# A minibinder against a RusA family endodeoxyribonuclease

A lone tryptophan is the only aromatic residue in this binding site, which otherwise mixes aliphatic, polar and charged side chains around an exposed β-strand. The target is a RusA family crossover junction endodeoxyribonuclease from Roseomonas, possibly a single domain of it.

Target sequence: MDGSADITLVLPEPPSANRLFREISIAGKPRRVRTSEYNRWREAATAAVAQQSAADRIEGTYRLRLTVPKQRQRDLSNNIKATEDLLQLAGVVKNDLACELITVRRDLSREPGHLLVELWAS

Starting minibinder, 81 residues: QDEEYTIVRLPTDNGLYYQFEYRDTDGTPPDDPSDYTYYFYVYDPNGDPYIPDPDDPYADLPPEEIPKLLLEKLKRLLKKQ

In silico complex, binder last:
Amino acid sequence: MDGSADITLVLPEPPSANRLFREISIAGKPRRVRTSEYNRWREAATAAVAQQSAADRIEGTYRLRLTVPKQRQRDLSNNIKATEDLLQLAGVVKNDLACELITVRRDLSREPGHLLVELWAS
Amino acid sequence: QDEEYTIVRLPTDNGLYYQFEYRDTDGTPPDDPSDYTYYFYVYDPNGDPYIPDPDDPYADLPPEEIPKLLLEKLKRLLKKQ
């Protein structure tokens, strides 16, 4: 993934993976629901996609690179689920089955609080 | 040198996939599939565990062959860069 990306996005960094869902009980049965923090992030990130790449989408298989800021002590894998779900929700990609490869790295020069998202059509 | 985290997916016909993951600190993926951490199950995007469908095209393979297929796919994807 060394060529210019087909789509480049700068999104707010999502909540940690352990803060995306919480368990509630409905009629005595456990249910997973999105946290308020995750819902607020989904709204903000969807707006950012619309502002940056309103018409850009990949219809087929794709490869994904996430670049996280250096100040985060978060495990590199923590941003993956929220970001993939957002890209599908915003219509940038079809679904996570179309994603063939994900790489995640830290960039020591990146501004805190933001995530660089790069996609290449396969 | 910055750490990278890599996920490779091998889709199935029923809309789910096998996945393996590795961490690399020197920019070169391991050559031996046994050096990788991987998750061998059909993954539901909502996080629910799934028992493989008998129609899974990889259901008849020995378990050690799935990591080899994923590594071959990773090598092809990296060469396209």

None of these binders has been made or assayed; structures and binding effects alike are computed.

At the start, the binder's first strand pairs with the target backbone at E100, I102 and V104, and its helix lies against target E100 and L101. Below, residues belong to the binder unless marked as the target's.

## The paired strand and its flanks

Mutant 1 makes I7V, R23E and P33L in the starting design. I7 pairs with and rests against target I102, second-strand R23 forms a salt bridge with target D75, and loop residue P33 has no lasting contact. The predicted binding outcome, compared with the start, is a loss. No reliable pose emerges, but repulsion between E23 and target D75 is a plausible cause.

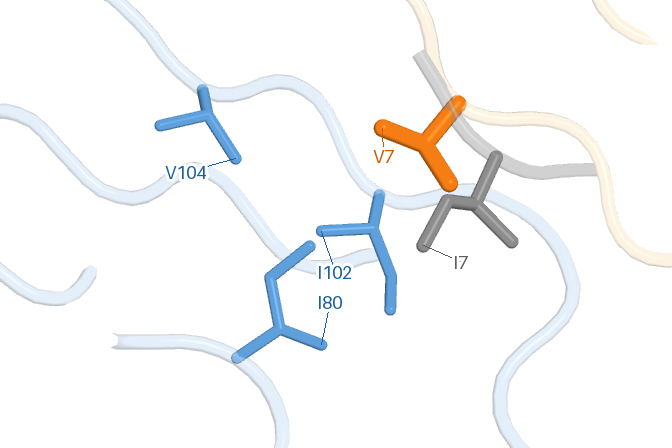
I7V near target I80, I102 and V104, with the old side chain gray, the new one orange and target residues blue. Throughout, dashed lines are the polar contacts of just the one model drawn; some don't hold up in repeat predictions, and the text doesn't count them.

Mutant 2 carries Y5D, R9Y and L16V. Y5 lies against target L76, S77 and I80, R9 bridges to target E84 and bonds to the backbone of target D96, and L16 grazes target L97. Its computed affinity comes out behind the running best. The binder cannot be placed confidently; losing either the ring at 5 or the charge at 9 could be responsible.

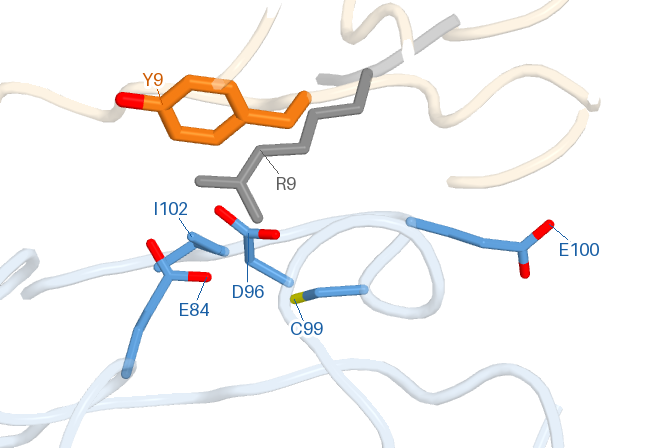
R9Y, overlaid on the earlier pose, with target E84, D96 and E100.

Mutant 3 combines Y17K, R23V and Y43R. Y17 hydrogen-bonds to target D96 and touches target L97, R23 pairs with target D75, and third-strand Y43 skims target K81 and D96. In the modelled complex, the set is strongly affinity-reducing. No pose is dependable, though giving up both aromatic packing and a salt bridge may explain the drop.

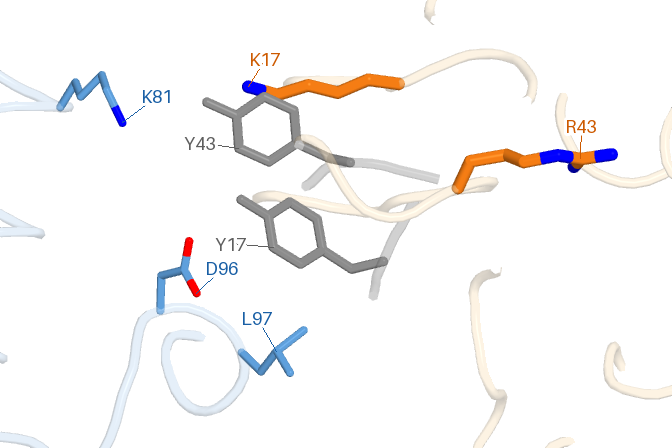
Y43R and Y17K, overlaid on the earlier pose, with target K81, D96 and L97.

Mutant 4 has I7V, Y50V and L78K. I7 sits on target I102, while loop Y50 and helix L78 make no steady contact. Flag on this trio: a predicted affinity gain, and it becomes the running best. V7 keeps the pairing and packing, and K78 brushes target L101 and T103. R9 adds contacts with target L97 and the target C99 backbone, while Y17 loses its hydrogen bond. No single change can be credited, but valine appears tolerable at 7, which points further toward R23E in mutant 1.

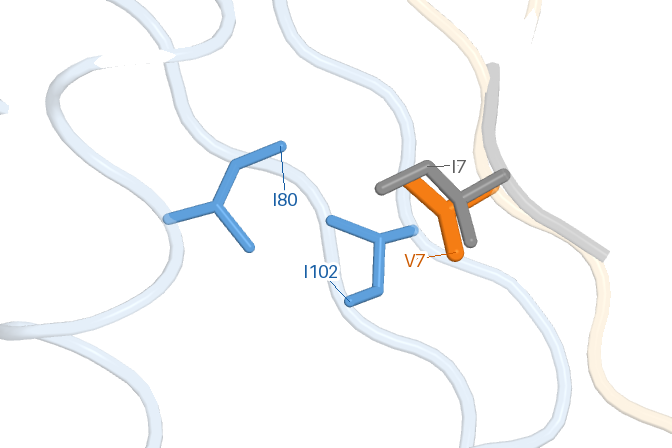
I7V beside target I80 and I102.

Mutant 5 introduces E3D, E4Y, Y41N and L74A. E3 touches target L76 and bridges to target R106, E4 rests on target T103, Y41 has no stable contact, and L74 grazes target L101. After these changes, the binder is expected to bind tighter, and all four carry forward. Y4 now lies against target R105 and Q81 reaches the tryptophan, target W120, although positions 2 and 3 lose salt bridges. Aromatic rings pack well against arginine, which may outweigh those losses.

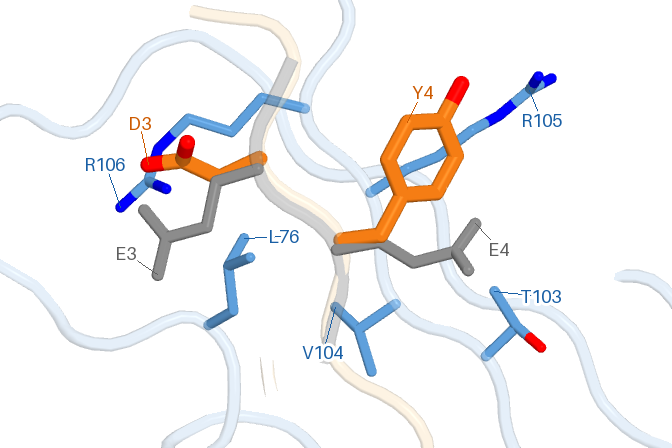
E3D and E4Y with target L76, T103, R105 and R106.

Mutant 6 makes V8R, R9A and Y17N. V8 skims target E100 and L101, R9 engages target E84 and D96, and Y17 covers target L97. The predicted outcome against the running best is a large loss. There is no trustworthy pose. Alanine cannot replace arginine's polar bonds, a likely cost, though the other changes may contribute.

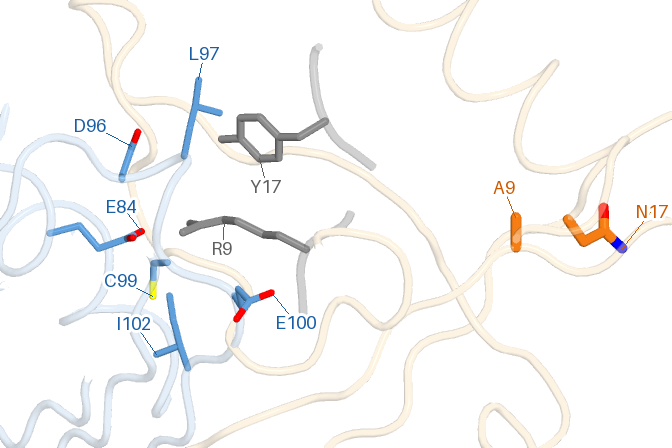
R9A and Y17N, overlaid on the earlier pose, with target E84, D96 and L97.

## The second strand and outlying loops

Mutant 7 pairs L16H in the second strand with T25D in a loop; neither old residue holds a contact in the running best. Its computed affinity comes out ahead, and both changes stay. H16 only brushes target L97, and D25 makes no lasting contact. Elsewhere, the Q1 backbone bonds to target K70 and R9 settles against target D96 and C99, so the benefit may be indirect.

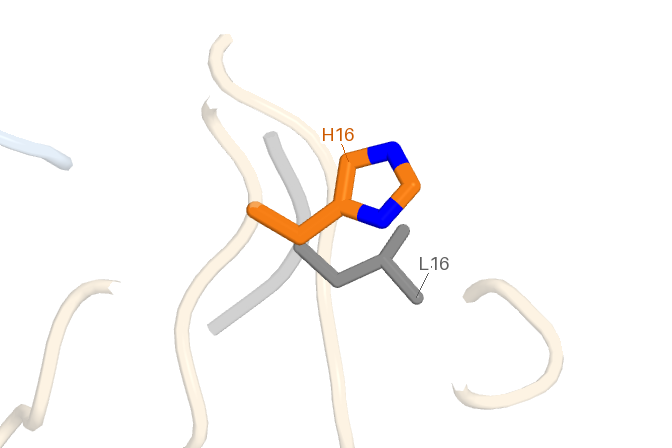
L16H, with no target residue near enough to draw.

Mutant 8 carries T28S and T37Y in loops and P63K in the helix, all at positions without steady contact. For the modelled complex, the combination is affinity-reducing. The new side chains do not engage the target either. D3 gains bonds to target K70 and R106, while Q1 loses its bond to target K70 and R9 its bond to target C99. These mixed shifts do not explain the result.

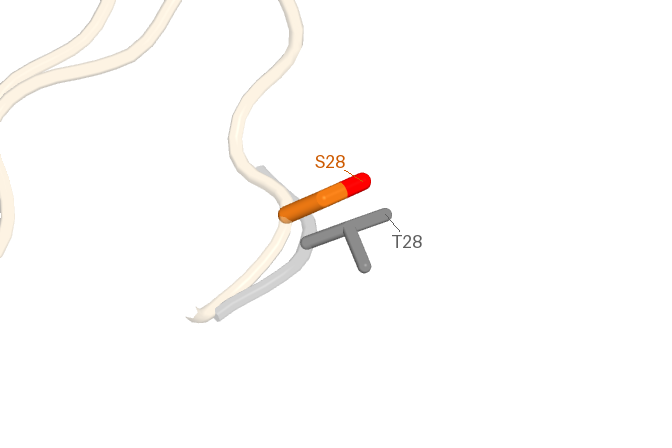
T28S, with no target residue in drawing range.

## Where the first strand and helix meet the target

Mutant 9 combines Y4E, T6S and L77D. Y4 lies on target R105, T6 lightly touches target L101 to T103, and helix residue L77 nestles against target R63, E100 and L101. Flag on this set: a large predicted affinity loss. The pose is uncertain. D77 would put an acid beside target E100 and remove hydrophobic cover from target L101, and losing the Y4 ring may add to the cost.

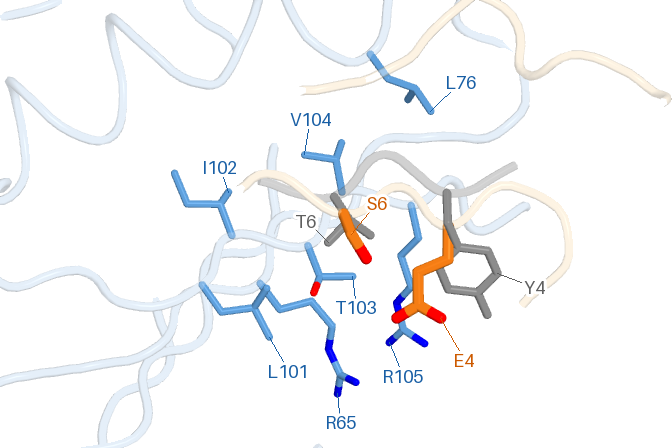
Y4E and T6S with target R65, T103 and R105.

Mutant 10 has Y5P, V8I and L77H. Y5 contacts target L76, S77 and I80 and pairs with target V104, V8 grazes target E100 and L101, and L77 packs against both. After these changes, the binder is expected to bind far more loosely. No convincing pose is found. Proline lacks both the aromatic ring and a backbone NH, so it probably disrupts packing and strand pairing together.

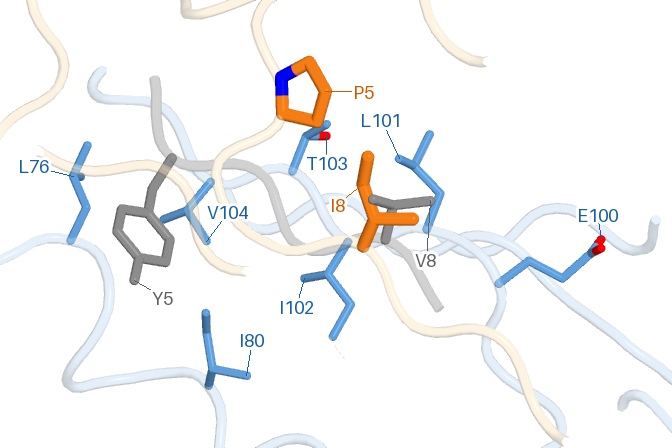
Y5P and V8I, overlaid on the earlier pose, with target L76, I80, L101 and V104.

Mutant 11 makes Y5K, R9K and K73D. Y5 covers target L76 and I80, R9 bridges to target E84 and bonds to the target backbone at D96 and C99, and K73 bridges to target E100. Relative to the running best, the computed outcome is a heavy loss. Placement is unreliable, and each change is suspect: K5 brings charge to a hydrophobic patch, K9 lacks arginine's spread of hydrogen-bond donors, and D73 would face another acid.

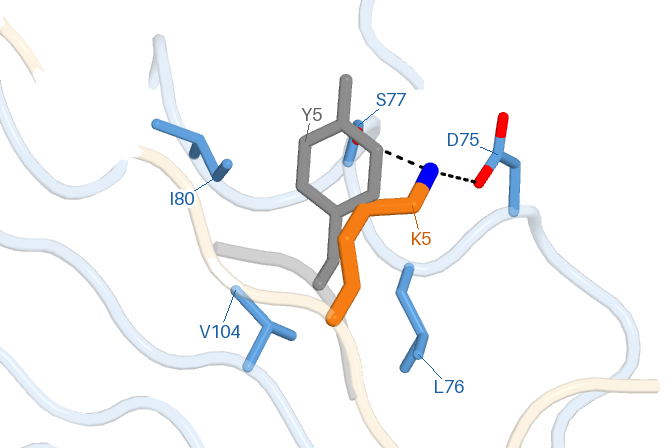
Y5K with target L76, S77, I80 and V104.

Mutant 12 introduces Q1D, V7A, V8D and L77F. The Q1 backbone bonds to target K70, V7 sits on target I102, and V8 and L77 adjoin target E100 and L101. Its predicted affinity falls far behind the running best. Without a dependable pose, the causes are guesses: alanine may be too small, aspartate repelled by target E100, or phenylalanine too bulky.

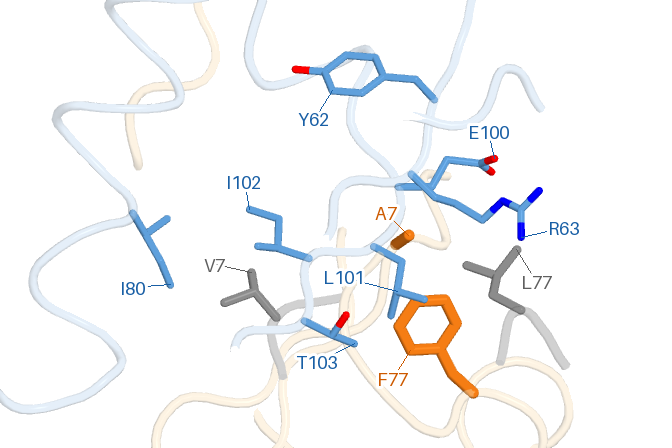
L77F and V7A, overlaid on the earlier pose, with target R63, L101 and I102.

Mutant 13 carries R9K, L77E and K80W. R9 holds target E84, D96 and C99, L77 meets target R63, E100 and L101, and K80 skims target R63. In the model, the set is sharply affinity-reducing. Again no pose is secure. Charge alone may not suffice at 9, but an acid at 77 near target E100 could equally be the cause.

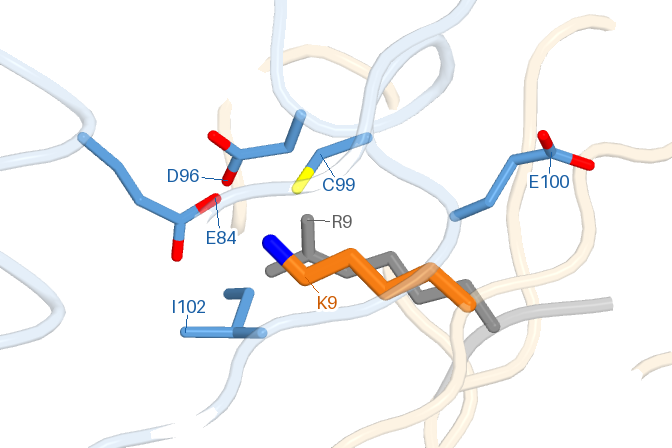
R9K, overlaid on the earlier pose, with target E84, D96 and C99.

## The contacts near the binder's termini

Mutant 14 combines D2P, V42Y and I51P. D2 grazes target K70 and R106, while third-strand V42 and loop I51 hold no contact. Flag on this trio: a predicted affinity gain, making it the running best. The P2 backbone bonds to target R106, and Y42 and P51 remain unengaged. D3 bridges to target K70 and pairs with target R106, and Y5 adds packing on target V104, while Q1 and R9 shed some contacts. Proline may stiffen the start of the strand, but the same D3 bonds appear in mutant 8, so they are unlikely to be the whole explanation.

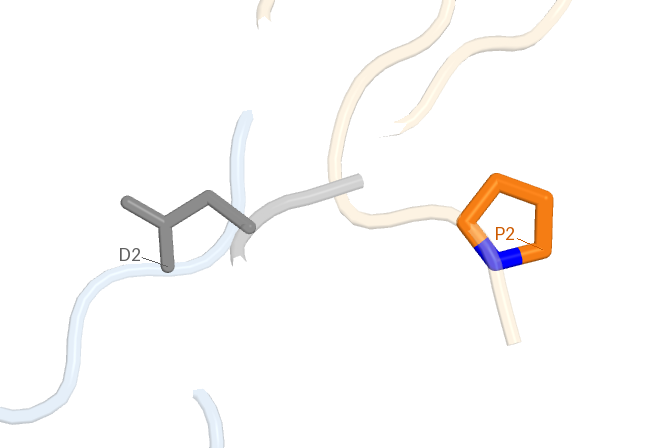
D2P, with the old binder overlaid on the new pose and no target residue close enough to draw.

Mutant 15 makes R23A, P45Y, K73R and L77N. R23 bridges to target D75, P45 brushes target L97, K73 bridges to target E100, and L77 meets target R63, E100 and L101. After these changes, the binder is predicted to bind more loosely. R73 keeps its salt bridge, but A23 and Y45 hold no contact and N77 retains only target L101. The missing bridge at 23 and thinner packing at 77 are the likely costs.

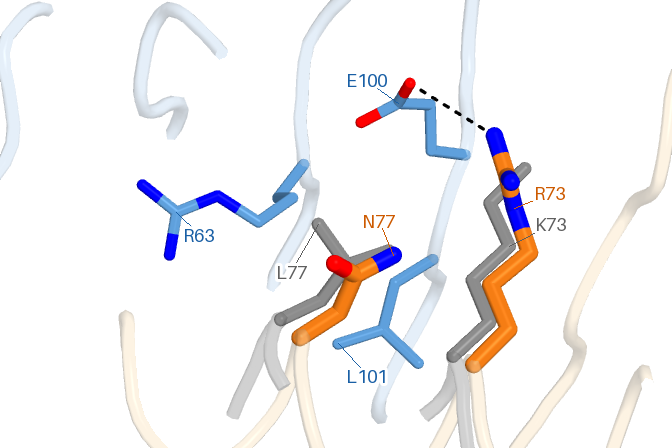
L77N and K73R with target R63, E100 and L101.

Mutant 16 has Y4F, A74S, K78R and K80L. Y4 rests on target R105, A74 and K78 graze target L101, and K80 contacts target R63. The predicted outcome is a wash, so the running best stands. F4 and L80 preserve the packing, and R78 lies against target L101 and T103, while the backbone hydrogen bonds from 2 and 80 disappear. Gains and losses may cancel, and the contact at 4 seems not to need a hydroxyl.

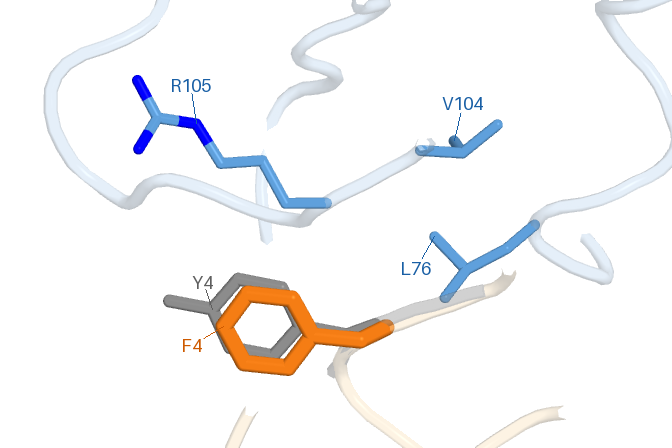
Y4F with target L76, V104 and R105.

## The whole interface

The best design is mutant 14, predicted to bind far better than the start. It carries D2P, E3D, E4Y, I7V, L16H, T25D, Y41N, V42Y, Y50V, I51P, L74A and L78K.

Final sequence: QPDYYTVVRLPTDNGHYYQFEYRDDDGTPPDDPSDYTYYFNYYDPNGDPVPPDPDDPYADLPPEEIPKLLLEKAKRLKKKQ

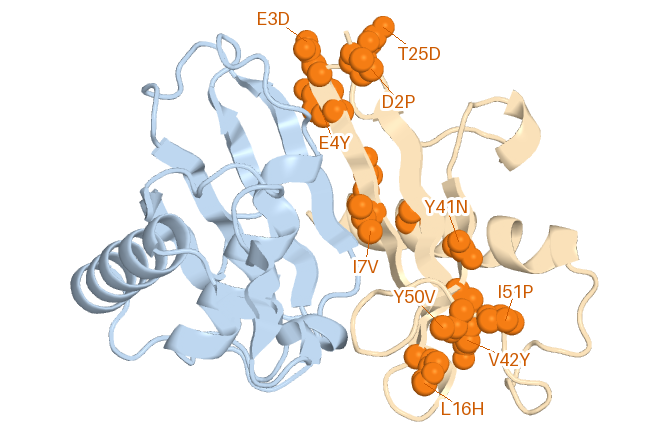
The final complex, with the target pale blue, the binder pale orange and side chains that differ from the start as orange spheres.

Because every mutant bundles changes, preferences at single positions are inferences. The predictions favor a binder strand whose positions 3, 5, 7 and 9 pair with target R106, V104, I102 and E100. Along it, they favor an aromatic ring at 4 against target R105, tyrosine at 5 over target L76 and I80, and valine or isoleucine at 7. Arginine at 9 suits target E84 and the backbone near target D96.

Around that strand, they favor Y17 on target L97, R23 opposite target D75, a positive residue at 73 for target E100, and leucine at 77 against target L101. They disfavor designs with proline or charge at 5, acids facing target D75 or E100, or any of the tried replacements for R9, Y17, R23 and L77, even lysine for R9.